# Fitting a minibinder to shikimate kinase

The surface covered by this minibinder, on a clostridial shikimate kinase, was mostly helical. Methionines, isoleucines and leucines formed a greasy patch, bordered by charged side chains and a short stretch of strand. The 66-residue binder lay against it with its first and third helices.

Target sequence: MPKFIQIIGPQAVGKMTVGQELAKITGYKLLYNHMTIEMVRLIFDYDKEAFRRMNSIIRYEIFKEFSKSNEKGIIFTGCFDFENDFKEEKEETDKWMSLFDETYTIELETTLEERLRRNKTANRLEHKASKRDLEWSENDIYRSLKKHRLNSKPGEGEKVFENFYKIDNTNISAEDVAKMIKEKFDL

Starting binder: SEEERQEIVRMFALLLKKMEERGWLDTPKGRAQYEIARYVYEKYREGDIPEALKVMMEFLQIYLDQ

This is the structural model for those sequences.
Amino acid sequence: MPKFIQIIGPQAVGKMTVGQELAKITGYKLLYNHMTIEMVRLIFDYDKEAFRRMNSIIRYEIFKEFSKSNEKGIIFTGCFDFENDFKEEKEETDKWMSLFDETYTIELETTLEERLRRNKTANRLEHKASKRDLEWSENDIYRSLKKHRLNSKPGEGEKVFENFYKIDNTNISAEDVAKMIKEKFDL
Amino acid sequence: SEEERQEIVRMFALLLKKMEERGWLDTPKGRAQYEIARYVYEKYREGDIPEALKVMMEFLQIYLDQ
């Protein structure tokens, strides 16, 4: 039975980079939030309801078939709202996690200042990011702060998820965070 | 469910059609992306779900914005 690992946290906290490093040292497969989003958006860019429904269906089918496979594990990265969207997001993640015997949740956090810095660096590394793309991504960070709570309060994550581990990665490299996760859960 | 599986098959048919309409076949990179998507579609239709998902995971790592 493959293991299911989710890495949660706000935008620009380093979920993708940590996920990539963890996949490298474990041999697990990585599914970013955006992987399915970009494909489904190409088809349903005009219909948000169809987009959301189809994105949910394909993610669930990927997890379902993966849970039947001989793979070691799968890593998913995404945001999780502990406040306004909690009920809906918990229901969806419960559906995924019910497919697996072993599930693990890592929450990443850092300061807003560090997230803004990391967001700018990621756009610069792409070299294709326009001024508009950077402005949009920074506005998304601020918008999310107003609408959601993407980090848990003390003790909250342990009540919501099994095998929960929260890491402040402000001064820790993605490689070292991945090593910490692997050691913590014997992955 | 079988209904959800058929929805995925239909989604890939729509994806292939959209990729043709937007000019994926006009470049070597776009053609390669199209052929991978077509392979996933065919394998999912045939019921070879393990193969379809293996290739789908690889396909999803491709940047689709041309």
């Amino acid at each position: 039975m493959p293991k299911f690992i989710q890495i949660i946290g706000p935008q620009a906290v380093g979920k993708m980079t940590v996920g990539q490093e963890l996949a490298k040292i474990t041999g697990y497969k990585l599914l970013y939030n955006h992987m399915t989003i970009e494909m489904v958006r190409l088809i349903f860019d005009y219909d948000k309801e169809a987009f959301r429904r189809m994105n949910s269906i394909i993610r669930y089918e990927i997890f379902k078939e993966f849970s039947k496979s001989n793979e070691k594990g799968i890593i998913f990265t995404g945001c999780f709202d502990f406040e306004n969207d909690f009920k809906e997001e918990k229901e969806e993640t419960d559906k995924w996690m019910s497919l697996f015997d072993e599930t693990y949740t890592i929450e990443l956090e850092t300061t807003l200042e560090e997230r803004l810095r990391r967001n700018k660096t990621a756009n610069r590394l792409e070299h294709k990011a326009s001024k508009r793309d950077l402005e949009w991504s920074e506005n998304d960070i601020y918008r999310s702060l107003k609408k959601h709570r993407l980090n848990s309060k003390p003790g909250e994550g342990e009540k919501v998820f099994e095998n929960f581990y929260k890491i402040d990665n402000t001064n820790i490299s993605a490689e070292d965070v991945a090593k910490m996760i692997k050691e913590k859960f014997d992955l | 469910s079988e209904e959800e599986r058929q929805e995925i098959v239909r989604m890939f048919a729509l994806l292939l059609k959209k990729m043709e309409e937007r000019g994926w076949l006009d470049t070597p990179k776009g053609r390669a992306q199209y052929e991978i998507a077509r392979y996933v579609y065919e394998k999912y239709r045939e019921g070879d779900i393990p193969e379809a998902l293996k290739v789908m995971m690889e396909f999803l790592q491709i940047y689709l914005d041309q």

All structures and effects on binding described here were computed, not measured. A script chose the mutations, and each mutant was compared with the reference, meaning the best design up to that point.

## Around the target's Met39

The predicted outcome of M11N/Y44F was a loss of binding. The binder's Met11, on helix 1, had rested against the target's Met39, Ile43, Met54 and Ile58, while its Tyr44, on helix 2, only grazed target Glu61. The mutant could not be placed reliably. A polar amide among greasy neighbours was a plausible cause, though the paired mutations left the blame uncertain.

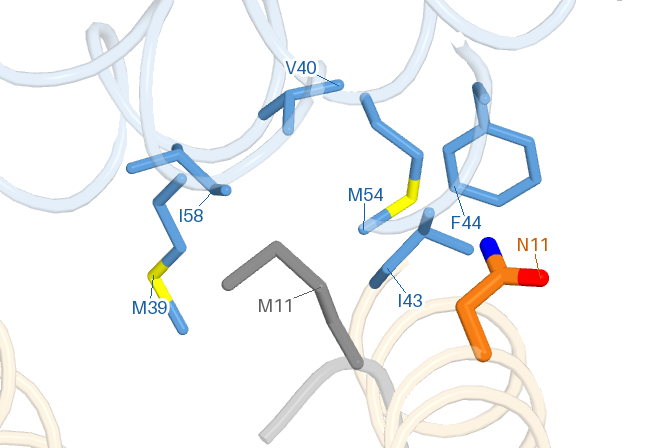
M11N near target Met39, Ile43 and Met54, with the old side chain gray, the new one orange and target residues blue. Each close-up shows one of several predicted models, with close polar atoms joined by dashes; the discussion ignores those that don't recur across predictions.

L60V against the reference gave the predicted advantage to the reference. Leu60, on binder helix 3, had reached the target's Met35, Thr36 and Met39. No trustworthy pose emerged with valine, which is shorter, branches near the backbone and may have fitted the helix less well.

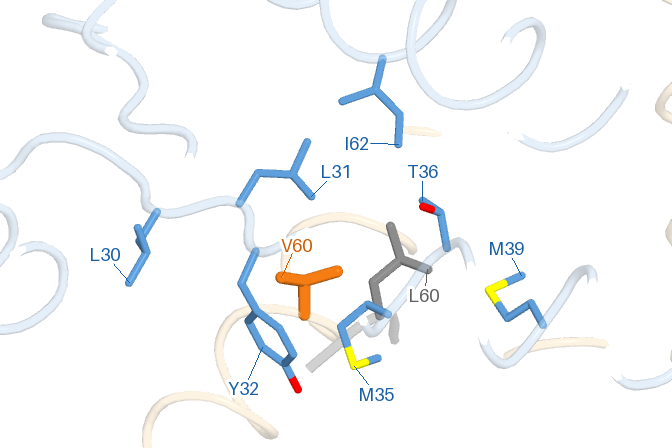
L60V beside target Met35, Thr36 and Met39.

Incorporating L15Y/Y44I was expected to reduce affinity. Leu15, on binder helix 1, had nestled among the target's Met39, Leu42 and Ile43, whereas binder Tyr44 was peripheral. A bulky tyrosine might have crowded position 15, but the binding mode was uncertain and neither mutation was tried alone.

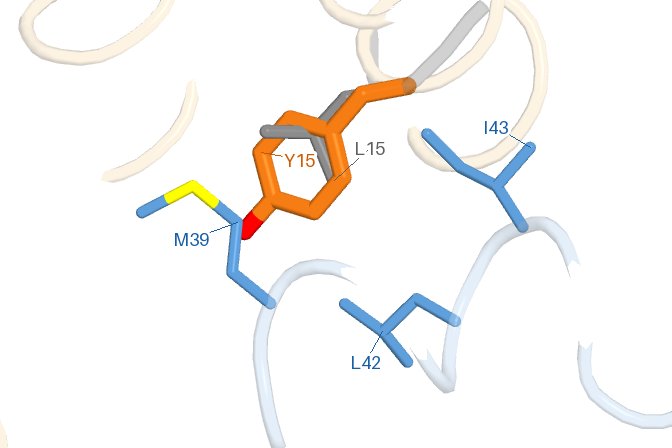
L15Y with target Met39, Leu42 and Ile43.

M11F was highly favorable for predicted binding and became the reference. The ring kept methionine's partners and added the target's Val40 and Phe44, suggesting that a larger, rigid hydrophobe filled this pocket more completely. Elsewhere, binder Lys18 met target Ile43 and binder Leu53 met target Glu61. The gain came even though binder Arg22 lost its contact with target Leu42 and its salt bridge to target Asp45.

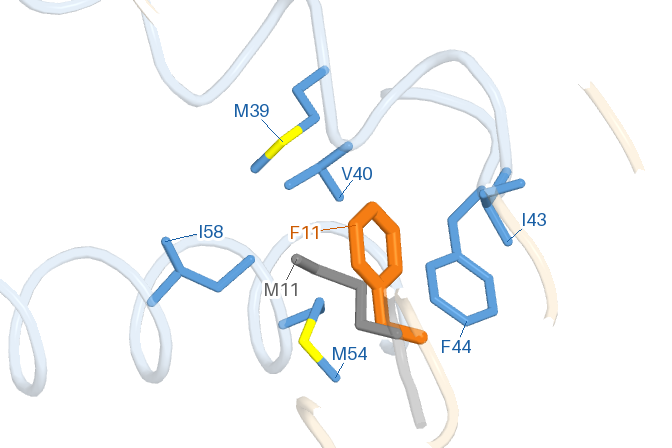
M11F among target Met39, Val40, Ile43, Phe44 and Met54.

The result of F11N was a large loss in modelled binding. Asparagine removed the ring from the pocket, and no dependable pose remained. Burying an amide strips away its water, a cost these nonpolar walls probably could not repay.

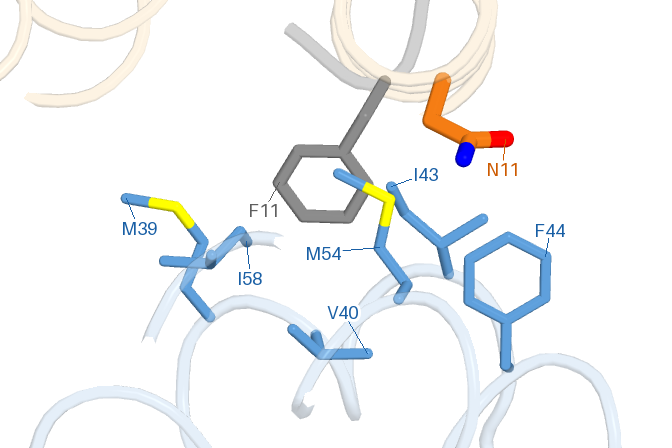
F11N near target Val40, Phe44 and Met54.

Between F11D and the reference, predicted binding favored the reference by far. The ring's hydrophobic contacts gave way to a complex with no clear arrangement, consistent with the steep cost of burying a negative charge.

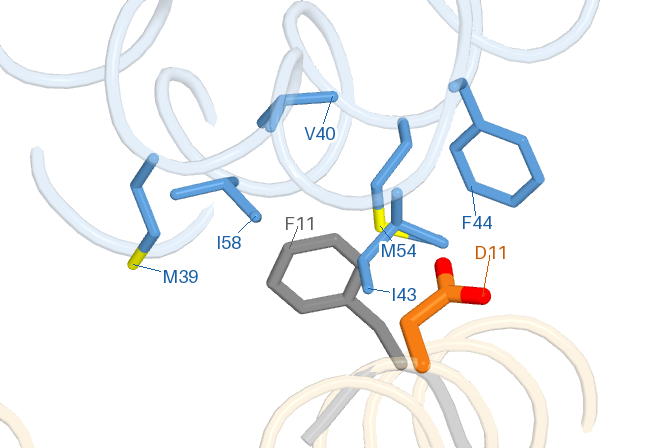
F11D, overlaid on the earlier pose, near target Met39, Phe44 and Met54.

## The Glu65 edge and the hydrophobic centre

Introducing L53G lowered predicted affinity. Leu53, on binder helix 3, had leaned on the target's Glu61, Ile62 and Glu65. Glycine merely brushed Glu65, and binder Ile8 lost touch with target Ile58. Lost packing need not have been the cause, since glycine's flexibility also tends to destabilize helices.

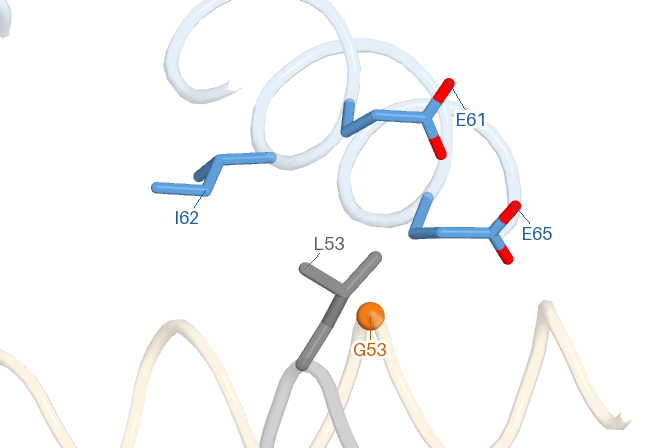
L53G facing target Glu61, Ile62 and Glu65.

P50S was roughly neutral for predicted binding and was not kept. Pro50, early in binder helix 3, had scarcely reached target Glu65, whereas serine formed a hydrogen bond to it. Binder Ile8 again parted from target Ile58. A bond at the rim, in competition with water, may have been worth little.

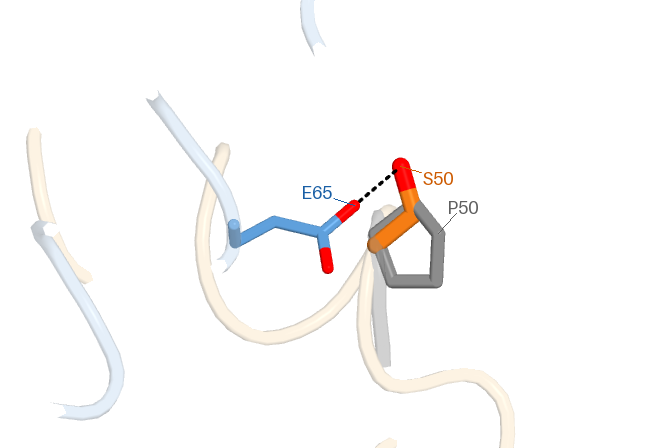
P50S next to target Glu65.

The computed outcome of F11N/P50T was a large loss. The binder gave up its pocket-filling ring and the proline near target Glu65, and could not be positioned with confidence. F11N alone had done similar damage, so the threonine was not needed to explain it.

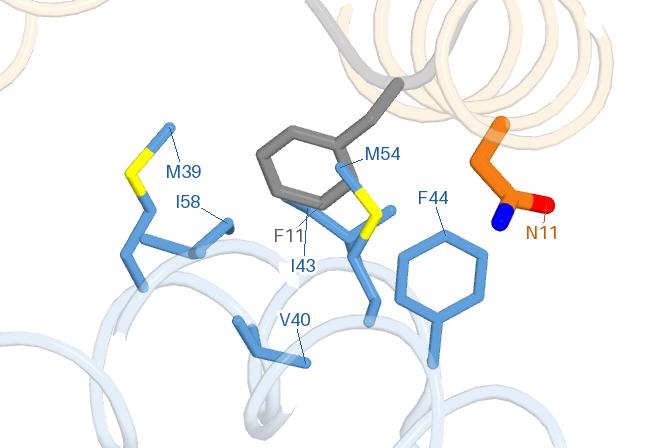
F11N, from the double mutant, among target Met39, Ile43 and Phe44.

F59Y against the reference left the reference far ahead in predicted binding. Both rings, on binder helix 3, touched target Met39. Binder Ile8 lost target Ile58, but that had also happened with neutral P50S, so the contacts did not explain the drop. The added hydroxyl may have been awkward to bury.

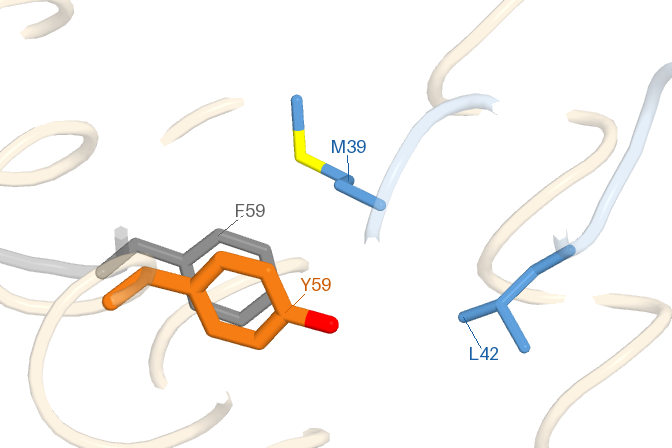
F59Y beside target Met39 and Leu42.

## The strand and its neighbouring helix

Incorporating I8L/M57Y boosted predicted affinity, and both mutations were carried forward. On binder helix 1, Leu8 kept the target's Ile57 and Ile58 and traded Glu61 for Met54. On binder helix 3, Met57 had touched target Ile62, whereas Tyr57 lay against the target strand at Lys29 and Leu30 and hydrogen-bonded to the Leu30 backbone.

Binder Tyr63 also gained hydrogen bonds to the backbone of target Met35 and Met39, and binder Pro50 settled against target Glu65, while the binder's Phe11, Ile49 and Met56 shed some packing. Neither mutation could be credited alone from this mutant.

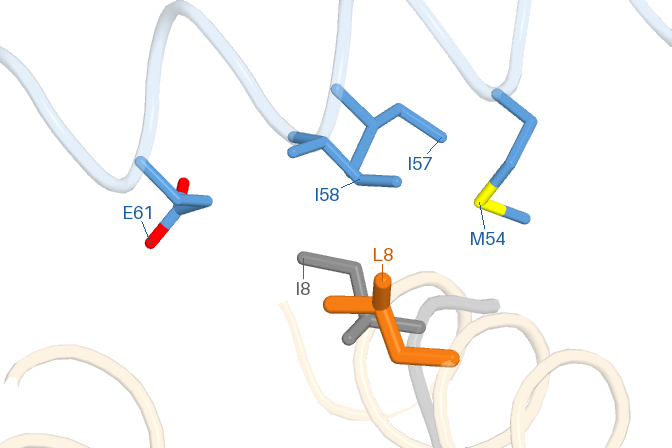
I8L among target Met54, Ile57, Ile58 and Glu61.

Y57L was strongly unfavorable for modelled binding. Leucine still touched target Lys29 but lost Leu30 and the backbone hydrogen bond. Among other shifts, binder Phe12 left target Met39 and binder Tyr63 lost its bond to target Met35. With Leu8 unchanged, this suggested that the tyrosine mattered in its own right, probably through its reach and its hydroxyl.

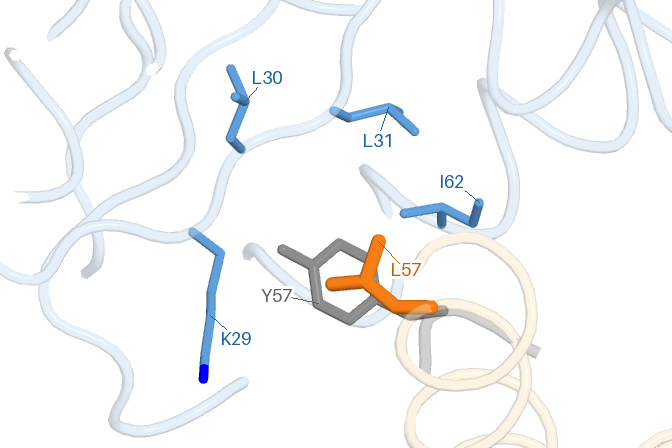
Y57L beside target Lys29, Leu30 and Leu31.

The outcome of M56I was a steep fall in predicted binding. Met56, on binder helix 3, had contacted target Ile58, but isoleucine met Ile62 instead, which binder Leu53 no longer reached. Binder Tyr63 lost its bond to target Met35, and new packing elsewhere did not compensate. The site may have needed methionine's flexible, unbranched chain.

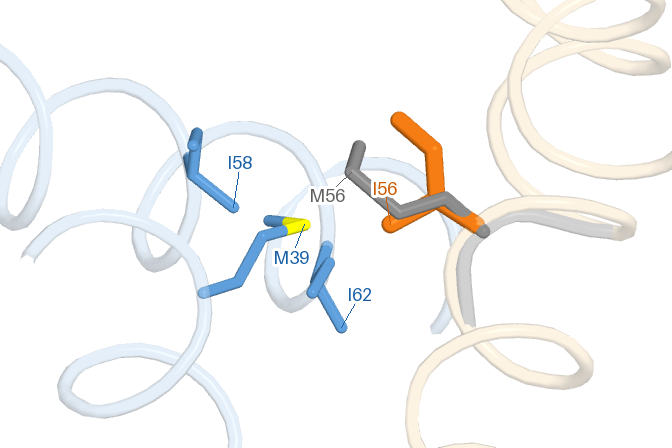
M56I near target Met39, Ile58 and Ile62.

## Along binder helix 1

Comparing L8F/F11H with the reference, the prediction heavily favored the reference. Binder Leu8 had lain against the target's Met54, Ile57 and Ile58, next to the pocket holding binder Phe11. The mutant had no convincing pose. Crowding at position 8, a smaller and more polar ring at 11, or both could have been responsible.

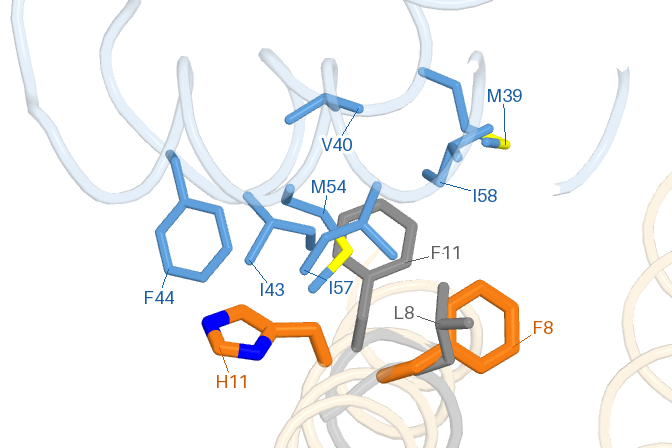
L8F/F11H, overlaid on the earlier pose, near target Phe44, Met54 and Ile57.

Adding E4H/F11A reduced expected affinity. Binder His4 stayed on target Ile57 and replaced a like-charge encounter with target Glu61 by a hydrogen bond. Binder Ala11 retained only Met54 of the target's pocket. The binder's Leu14 and Leu15 picked up target Phe44 and Ile43 respectively, but its Tyr63 lost its bonds to the target backbone. An underfilled pocket probably outweighed any benefit from histidine.

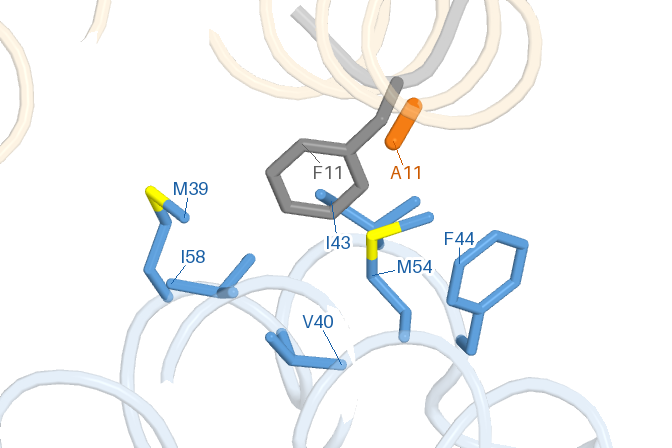
F11A among target Met39, Ile43, Phe44 and Met54.

F11K was very unfavorable for predicted binding. With lysine replacing the buried ring, the binder had no reliable placement. As with aspartate, the likely problem was a charge in a hydrophobic pocket, whatever its sign.

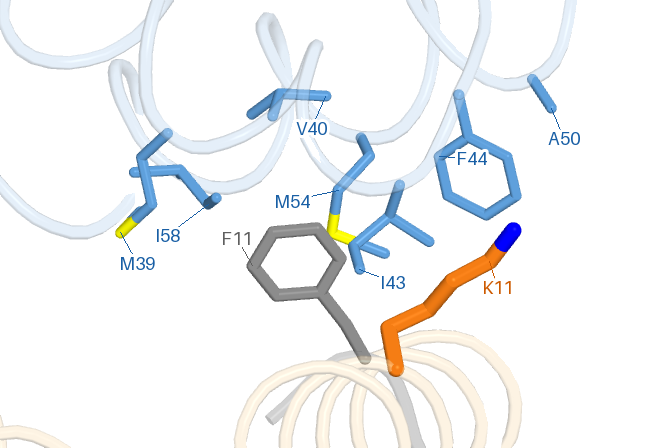
F11K, overlaid on the earlier pose, near target Phe44, Ala50 and Met54.

## Along binder helix 3

The outcome of L60V, now made in the updated reference, was a large predicted loss. Valine kept the target's Met35 and Met39 but exchanged Thr36 for Ile62. Binder Tyr57 also gained target Ile62, while the binder's Phe12, Pro50 and Leu53 lost target Met39, Glu65 and Ile62 respectively. The shorter, branched side chain seemed to alter how the binder sat.

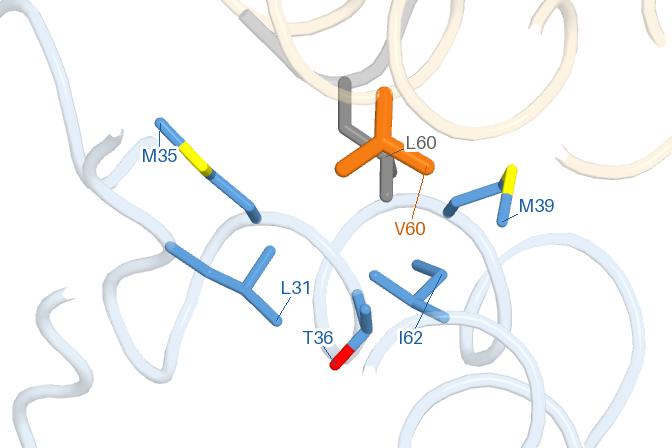
L60V among target Met35, Thr36, Met39 and Ile62.

L53A against the reference gave the predicted advantage to the mutant, which was kept. Alanine retained target Glu65 and released Glu61 and Ile62. Those were taken up by the binder's Leu8 and Met56 respectively, and its Leu15 regained target Ile43. In exchange, binder Leu8 left target Ile58, and target Met35 lost its contact with binder Gln61 and its bond to binder Tyr63. Unlike glycine, alanine favors helices, so it may have let the surfaces settle without loosening the backbone, although the two were tried in different references.

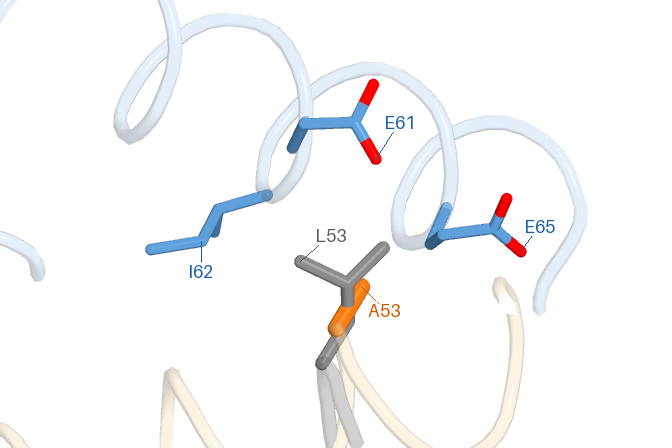
L53A facing target Glu61, Ile62 and Glu65.

## The whole interface

The best design carried I8L/M11F/L53A/M57Y. It was predicted to bind far better than the start, with a confidently modelled interface.

Final binder: SEEERQELVRFFALLLKKMEERGWLDTPKGRAQYEIARYVYEKYREGDIPEAAKVMYEFLQIYLDQ

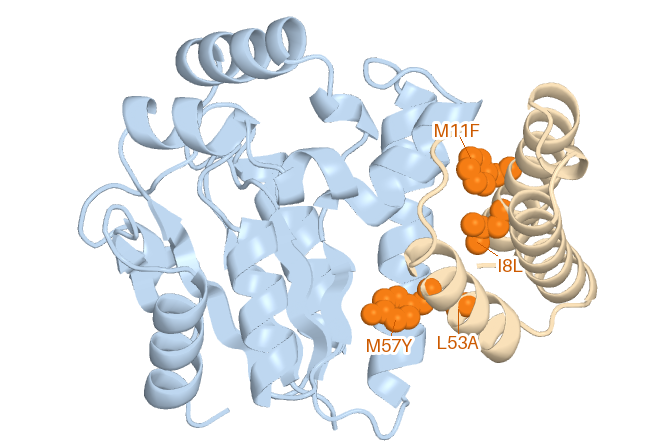
The final complex, with the target pale blue, the binder pale orange and side chains that differ from the start as orange spheres.

Above all, the predictions favored a large, nonpolar ring at binder position 11, in the pocket formed by the target's Met39, Val40, Ile43, Phe44 and Met54. They also favored tyrosine at binder position 57, long enough to reach the target strand and able to bond to its Leu30 backbone.

On binder helix 3, the preferred side chains were flexible Met56 against target Ile58 and Ile62, nonpolar Phe59 and Leu60 against target Met39, and small, helix-friendly Ala53 near target Glu65. The binder's Leu8, Phe12, Leu14 and Leu15 completed the hydrophobic face, though their separate contributions were not established.

The predictions argued against polar or charged residues at binder position 11, glycine at 53, branching near the backbone at 56 or 60, and a hydroxyl on the ring at 59. An extra hydrogen bond at the rim made no clear difference. What they favored for this target was a closely fitted hydrophobic face, anchored by aromatic rings at the pocket and the strand.